A methionine on one of the target's helices lies amid the surface that the starting design covers, with a leucine and several charged residues nearby. The target is a heme-binding protein from a Betaproteobacteria bacterium, and the binder is a helical miniprotein of 94 residues. Every structure and binding effect here is computed, and only experiments could confirm them.

Target sequence: MRARLAVGLTLAVFALSVAAQERPPYGESINVDTAKKIAAGAVAESKKNGWRMAVSIVDNHGFPIYFERMDDTQTASIDIALDKAKAAAMFRRPTKAFEDGIAKGRTALLGLRGATPIEGGLPIMVGGKVVGGIGVSGANADQDAAAAMAGLKMIQQ

Starting design: QSKEEALKYLLDKVEKAPNPPIRKIYQYLFEMFMAGMPDIFEYDAKKILELGPEDPEYKALMEVVEDFKERFPKLYEEVKEALKKAEEAAKAAQ

Predicted complex (target, then binder):
């Protein structure tokens, strides 16, 4: 009873807000100074938690603006962070969406070029518009996303 | 406005989360709300509940829902009413 209501409540709160949602439009790209500010937030959160991260910031259409790799970050995270950032900007949604879609059985997403299917990529949003993307890799996927969200806090109005 | 305010609220809750299980719930809500994918959200929430009441993620989900009820009681009641109407509509279509 309580568990079913908890699921229903959480779903309905977001369904009331989300059910008719359209994909956010593209806005004007962030510049390099803003990209550096966002990356600094992700790096600071990573340092606070003892995570070693690669952080990639891309423009509103997925082209690189800024990249930072903390010392001793695994090599694979270099391209993974970029791929997460690109996917988030190009598809205007978190990369978690592809991960969870596949987990639910939408295996066609495995063939969708550029849809990096691992949590840690987020659109950078200003005024309801996609102005860039952030991708973080180096720890567990949920920790990557936590660092990315700390980056997004740096430009929140 | 309501979309931007919701995303801002969720991002603040991620930052202020007291432990990783609570942080993960708010991160998940933020990501799925931003993605606009409520059917995947329903699926994942159900999977958390299948873990059982002793699991940290289960406990975190219940805590988040209780905090929501306490903070937004009017919206909580609107949600309850919407769920009732959806159930009634589903029965009427049979």
């Amino acid at each position: 009873m309580r568990a079913r209501l908890a699921v229903g409540l959480t779903l309905a709160v977001f369904a009331l807000s989300v059910a008719a949602q359209e994909r956010p439009p593209y806005g004007e790209s962030i510049n390099v100074d803003t990209a550096k500010k966002i990356a600094a937030g992700a790096v600071a959160e990573s340092k606070k938690n003892g995570w070693r991260m690669a952080v990639s910031i891309v423009d509103n259409h997925g082209f690189p603006i800024y990249f930072e790799r903390m010392d001793d970050t695994q090599t694979a995270s270099i391209d993974i962070a970029l791929d997460k950032a690109k996917a988030a900007a190009m598809f205007r949604r978190p990369t978690k969406a592809f991960e969870d879609g596949i987990a639910k059985g939408r295996t066609a997403l495995l063939g969708l070029r550029g849809a990096t299917p691992i949590e840690g990529g987020l659109p950078i949003m200003v005024g309801g518009k996609v102005v860039g993307g952030i991708g973080v890799s180096g720890a567990n996927a949920d920790q990557d996303a936590a660092a990315a969200m700390a980056g997004l806090k740096m430009i929140q109005q | 406005q309501s979309k931007e305010e919701a995303l801002k609220y969720l991002l603040d809750k991620v930052e202020k989360a007291p432990n990783p299980p609570i942080r993960k719930i708010y991160q998940y809500l933020f990501e799925m709300f931003m993605a606009g994918m409520p059917d995947i959200f329903e699926y994942d929430a159900k999977k958390i509940l299948e873990l059982g009441p002793e699991d940290p993620e289960y406990k975190a989900l219940m805590e988040v829902v209780e905090d929501f009820k306490e903070r937004f009681p009017k919206l909580y009641e609107e949600v309850k009413e919407a769920l009732k109407k959806a159930e009634e509509a589903a029965k009427a279509a049979q």

Each candidate makes one or more swaps in the best design so far and is compared with it.

## Candidate 1: position 24

Q: Binder Lys24, on helix 2, rests against target Asp142. Our budget covers only swaps predicted to improve binding. Does p.Lys24Leu qualify?

A: It doesn't; predicted binding falls sharply, and the model cannot place the binder reliably. A positive side chain probably suits this acidic neighbour, whereas leucine offers a carboxylate nothing.

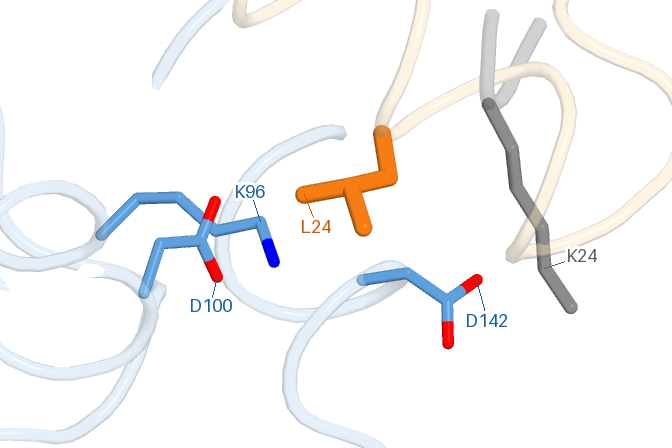
The p.Lys24Leu swap is laid onto the earlier pose near target Lys96, Asp100 and Asp142, with the old side chain gray, the new one orange and target residues blue. In every panel, a dashed line is a polar contact in that particular model; the text goes by what most predictions agree on, which may be fewer bonds.

## Candidate 2: position 61

Q: Binder Leu61, on helix 4, has no lasting contact with the target. How would you sum up the predicted effect of p.Leu61Ile?

A: Reduced binding, by the model's estimate. Ile61 only grazes target Ala6, while other contacts with the target's N-terminal stretch reshuffle. These changes do not clearly explain the loss.

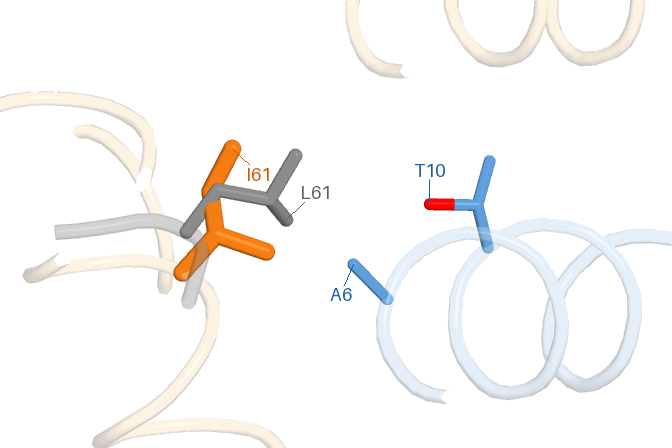
The p.Leu61Ile swap is shown with target Ala6 and Thr10.

## Candidate 3: positions 40 and 44

Q: On binder helix 3, Ile40 touches target Asp100, and Asp44 sits near that same negative charge. Would p.Ile40Leu with p.Asp44Phe be preferred over the best design so far?

A: No, the starting design is predicted to bind far better, and the candidate finds no dependable pose. Removing a repulsion sounds helpful, but phenylalanine may fit poorly on this charged surface. Either swap could be responsible.

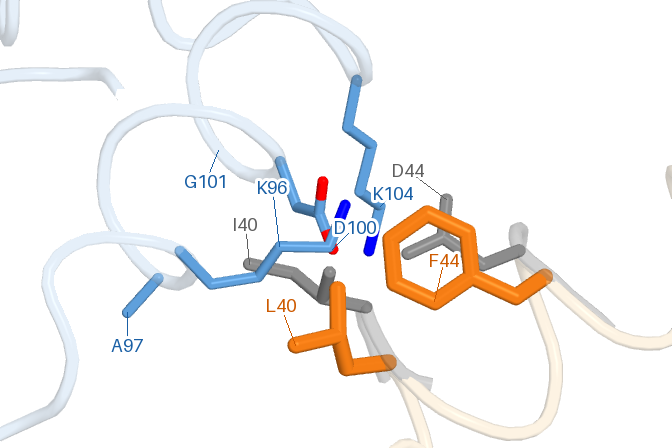
The p.Ile40Leu and p.Asp44Phe swaps are laid onto the earlier pose by target Lys96, Ala97, Asp100, Gly101 and Lys104.

## Candidate 4: position 43

Q: Binder Tyr43, on helix 3, lies against target Lys104. If we pay only for predicted gains, does p.Tyr43Val make the cut?

A: It does; predicted binding rises. Val43 touches both target Asp100 and Lys104, and binder Glu42 gains a salt bridge to that lysine. The smaller side chain may let the helices settle together more comfortably. This becomes the best design so far.

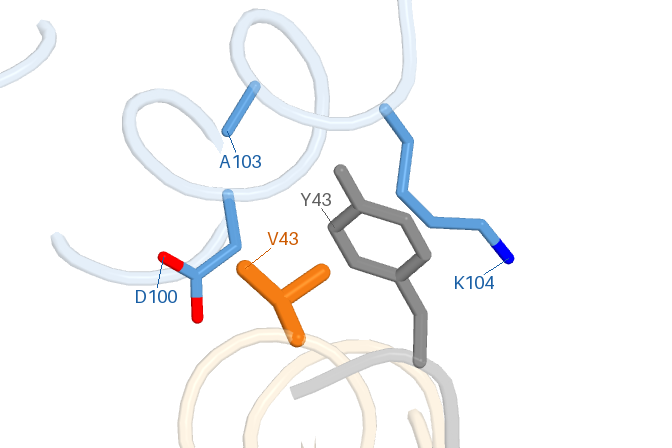
The p.Tyr43Val swap is shown with target Asp100, Ala103 and Lys104.

## Candidate 5: position 23

Q: Binder Arg23, on helix 2, forms a salt bridge with target Asp142 and touches Ala146. What does p.Arg23Trp mean for binding?

A: Much weaker predicted binding, with no trustworthy placement. Tryptophan is large but uncharged, so the lost ion pair is the likely cause.

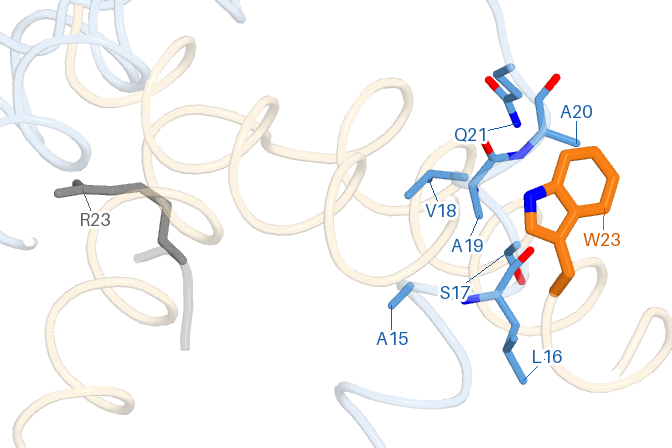
The p.Arg23Trp swap is laid onto the earlier pose, with target residues Ala15 through Gln21 drawn.

## Candidate 6: positions 32 and 40

Q: Binder Met32, on helix 2, touches target Phe14, and binder Ile40 now rests on target Lys96 and Ala97. Would we choose p.Met32His with p.Ile40Ala over the best design so far?

A: No, the existing design is expected to bind better. His32 hydrogen-bonds to target Asp100 and Ala40 touches it, but binder Ala35 and Asp39 lose their contacts with target Pro94 and Lys104. One new polar bond may not repay the lost packing, though the swaps cannot be judged separately.

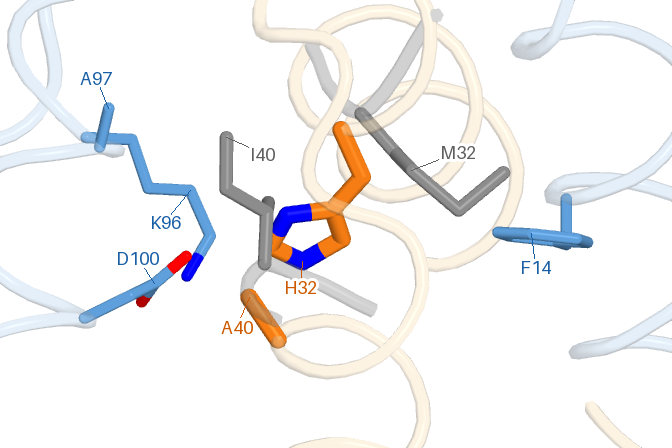
The p.Met32His and p.Ile40Ala swaps are shown with target Phe14, Lys96, Ala97 and Asp100.

## Candidate 7: position 11

Q: Binder Leu11, on helix 1, nestles against target Met149, Leu152 and Lys153. With funds only for better predicted binding, does p.Leu11Glu qualify?

A: It doesn't; predicted binding drops steeply and the pose becomes uncertain. Despite the nearby lysine, this patch is largely nonpolar, and pulling a carboxylate out of water to cover it is probably costly.

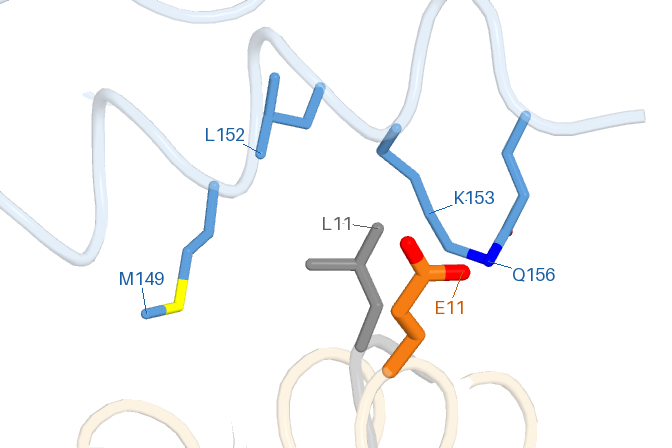
The p.Leu11Glu swap is laid onto the earlier pose by target Met149, Leu152, Lys153 and Gln156.

## Candidate 8: positions 31 and 82

Q: Binder Glu31, on helix 2, touches target Pro94, Lys96, Met149 and the like-charged Glu119. Binder Ala82, on helix 5, makes no steady contact. What follows from p.Glu31Met with p.Ala82Trp?

A: Enhanced predicted binding. The pose shifts, and Met31 keeps target Pro94, Lys96 and Met149, adds Leu122 and no longer presses on Glu119. Trp82 stays clear of the target. A flexible, neutral chain plausibly suits this mostly nonpolar spot better than an acid, although an indirect effect of Trp82 remains possible. Both swaps carry forward.

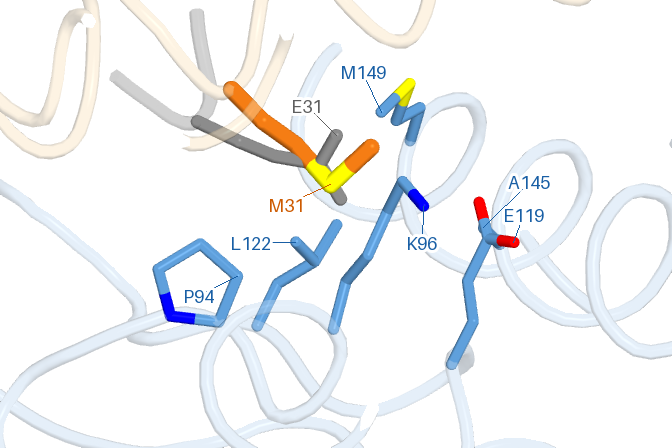
The p.Glu31Met swap is shown with target Pro94, Lys96, Glu119, Leu122, Ala145 and Met149.

## Candidate 9: positions 34 and 39

Q: Binder Met34, on helix 2, lies on target Pro123 and Met125, and binder Asp39, on helix 3, pairs with target Lys104. Would p.Met34Tyr with p.Asp39Glu be preferred?

A: Yes, it is predicted to bind better. Tyr34 keeps that packing, reaches target Leu152 and hydrogen-bonds to the backbone of Pro123 and Met125. Glu39 gives up the salt bridge, while binder Glu15 gains one with target Lys48. Tyrosine seems well suited to a strand offering both greasy side chains and backbone partners, but it is not tested alone. Both swaps join the best design so far.

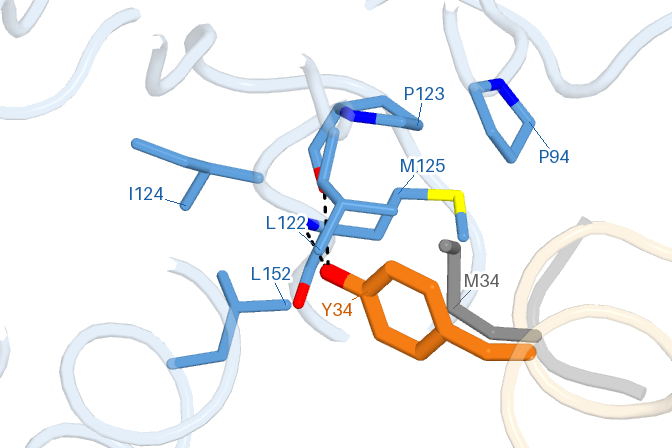
The p.Met34Tyr swap is shown with target Pro94, Leu122, Pro123, Ile124, Met125 and Leu152.

## Candidate 10: positions 23 and 40

Q: Binder Arg23 still pairs with target Asp142, and binder Ile40 now touches target Pro94 and Lys96. Does p.Arg23Leu with p.Ile40Leu earn a place in a budget reserved for predicted gains?

A: It doesn't; predicted binding falls a long way. Leu23 makes no stable contact, binder Lys24 also leaves target Asp142, and Leu40 moves to target Ala97 and Asp100. The missing positive charge is the likeliest cause, as with tryptophan, though Leu40 may contribute.

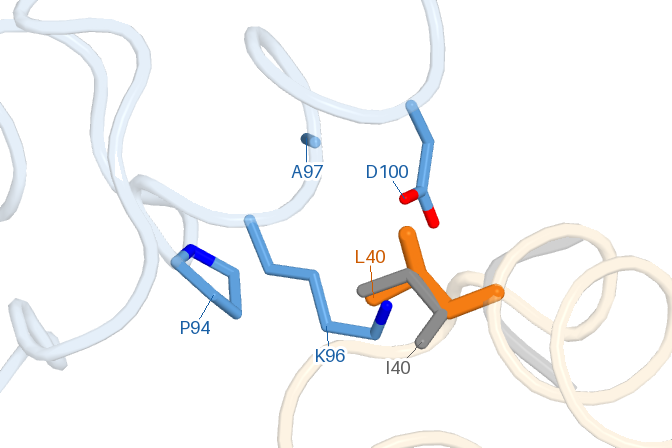
The p.Ile40Leu swap is shown with target Pro94, Lys96, Ala97 and Asp100.

## Candidate 11: positions 23 and 35

Q: On helix 2, binder Arg23 bridges to target Asp142. Binder Ala35 touches target Pro94, and its backbone hydrogen-bonds to the target's own Arg23. How do p.Arg23Met and p.Ala35Lys affect binding?

A: They greatly reduce it in the prediction, leaving no credible pose. Methionine has much of arginine's length but lacks its charge. Lys35 may add crowding and repulsion near the target's arginines.

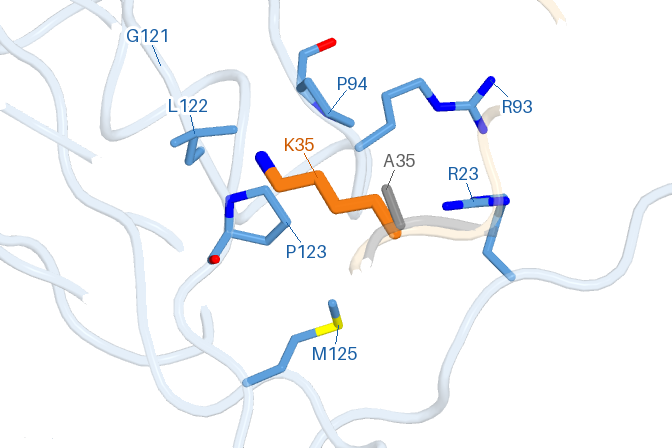
The p.Ala35Lys swap is laid onto the earlier pose by target Arg23, Arg93, Pro94, Gly121, Leu122, Pro123 and Met125.

## Candidate 12: positions 27 and 36

Q: Binder Gln27, on helix 2, hydrogen-bonds to the backbone of target Asp142 and touches Ala146 and Met149. Binder Gly36, in a loop, brushes target Arg23. Would p.Gln27Ile with p.Gly36Ala be the better choice?

A: No, the best design so far is predicted to bind far better, and the candidate cannot be placed with confidence. Isoleucine's side chain cannot make the hydrogen bond, and alanine may strain a turn that glycine allows. Either could matter.

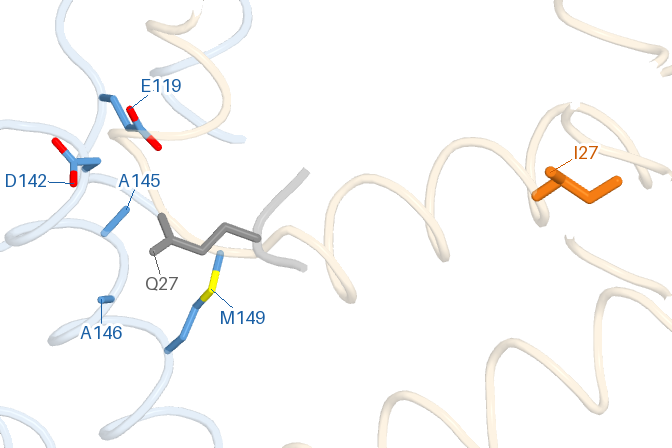
The p.Gln27Ile swap is laid onto the earlier pose by target Glu119, Asp142, Ala145, Ala146 and Met149.

## Candidate 13: positions 11 and 34

Q: Binder Leu11 touches target Met149, Lys153 and Gln156, while binder Tyr34 bonds to the strand at target Pro123 and Met125. If only predicted improvements get funded, does p.Leu11Phe with p.Tyr34Ile pass?

A: It doesn't; predicted binding is much lower. Phe11 keeps leucine's contacts and adds target Leu152, but Ile34 retains only Met125, and binder Met31 leaves target Met149. The lost tyrosine hydrogen bonds are a likely cause, though the bulkier Phe11 may also disturb the fit.

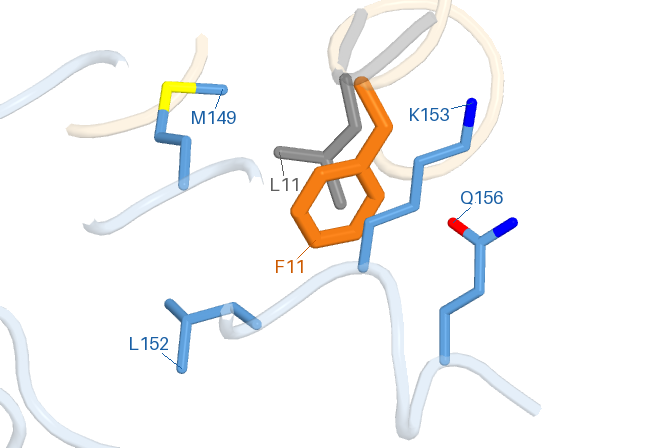
The p.Leu11Phe swap is shown with target Met149, Leu152, Lys153 and Gln156.

## Candidate 14: position 4

Q: Binder Glu4, early in helix 1, no longer has a steady target partner. What is the consequence of p.Glu4Arg?

A: Essentially unaltered predicted binding. Arg4 merely skims target Gln157, so charge probably matters little at this fringe. The swap is not kept.

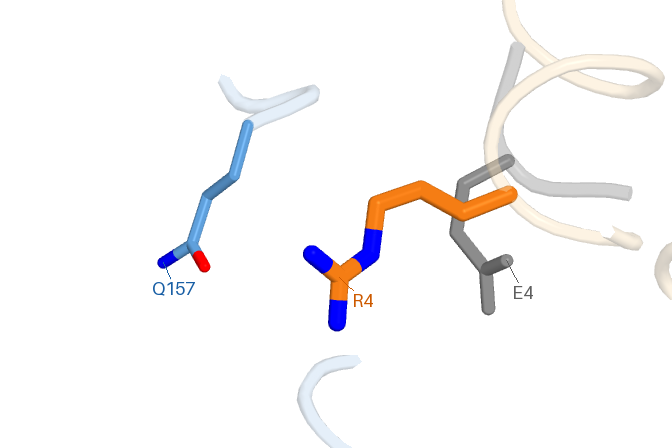
The p.Glu4Arg swap is shown with target Gln157.

## Candidate 15: positions 27 and 34

Q: Binder Gln27 hydrogen-bonds to the backbone of target Asp142, and binder Tyr34 to that of target Pro123 and Met125. Would p.Gln27Met with p.Tyr34Asn be preferred over the best design so far?

A: No, the existing design has the better predicted binding. Met27 touches target Asp142, Ala146 and Met149 without a hydrogen bond, and Asn34, polar but short, touches only Met125. Packing alone seems not to replace the backbone bonds, although each swap's share is unknown.

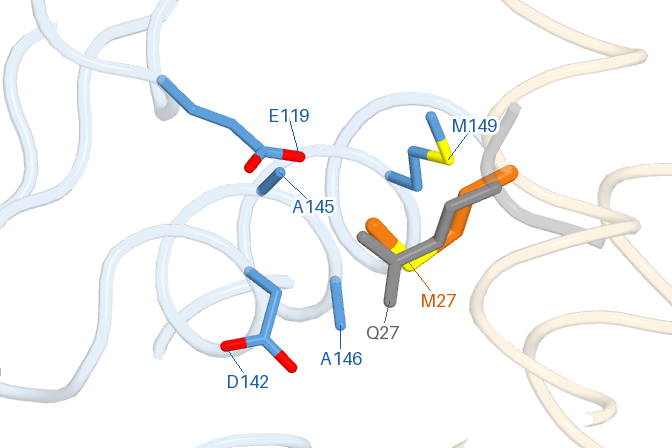
The p.Gln27Met swap is shown with target Glu119, Asp142, Ala145, Ala146 and Met149.

## Candidate 16: positions 8 and 15

Q: On binder helix 1, Lys8 hydrogen-bonds to the backbone of target Gln157. Binder Glu15 pairs with target Lys48 and Lys153 but also sits near Glu45. Does p.Lys8Leu with p.Glu15Arg qualify for a budget limited to predicted gains?

A: It doesn't; predicted binding goes down markedly. Leu8 touches target Gln156 and makes no hydrogen bond. Arg15 faces the like charge of target Lys153, which also loses its salt bridge to binder Asp12. The charge reversal probably does much of the damage, but it is not isolated.

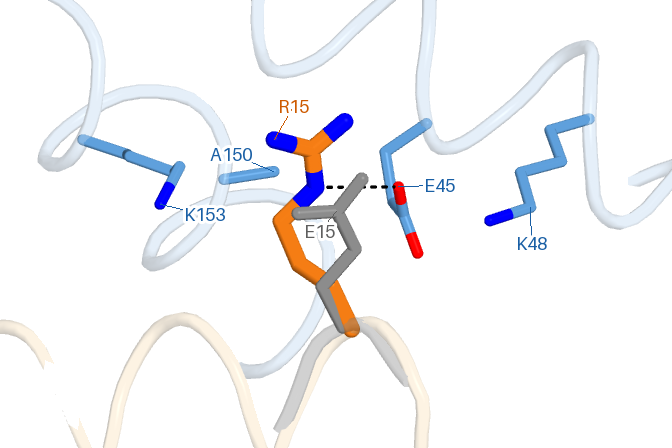
The p.Glu15Arg swap is shown with target Glu45, Lys48, Ala150 and Lys153.

## What the target wants

The overall best is candidate 9, carrying p.Glu31Met, p.Met34Tyr, p.Asp39Glu, p.Tyr43Val and p.Ala82Trp. It is predicted to bind far better than the starting design, with a confidently modelled interface.

Final design: QSKEEALKYLLDKVEKAPNPPIRKIYQYLFMMFYAGMPEIFEVDAKKILELGPEDPEYKALMEVVEDFKERFPKLYEEVKEWLKKAEEAAKAAQ

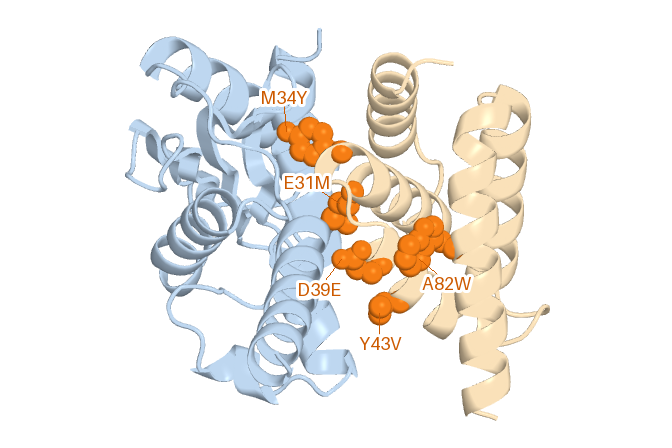
The whole final complex is shown with the target pale blue, the binder pale orange and the side chains that differ from the start as orange spheres.

The predictions favor a nonpolar centre over target Met149, Leu152, Leu122 and Pro94, supplied by binder Leu11, Val14, Phe30 and Met31. Beside it they favor side chains that reach the target's backbone: binder Tyr34 to Pro123 and Met125, and binder Gln27 to Asp142. The evidence for positions 27, 31 and 34 comes from paired swaps, so it is less direct.

Around that centre, the predictions favor matched charges, with binder Arg23 and Lys24 by target Asp142, and binder Asp12 and Glu15 by target Lys153. On binder helix 3, they prefer a compact valine to tyrosine at position 43, and no candidate that replaces Ile40 does better.

They count against an acid at binder position 11, uncharged replacements at 23 or 24, and probably a positive charge at 15 or the loss of hydrogen bonds at 27 and 34.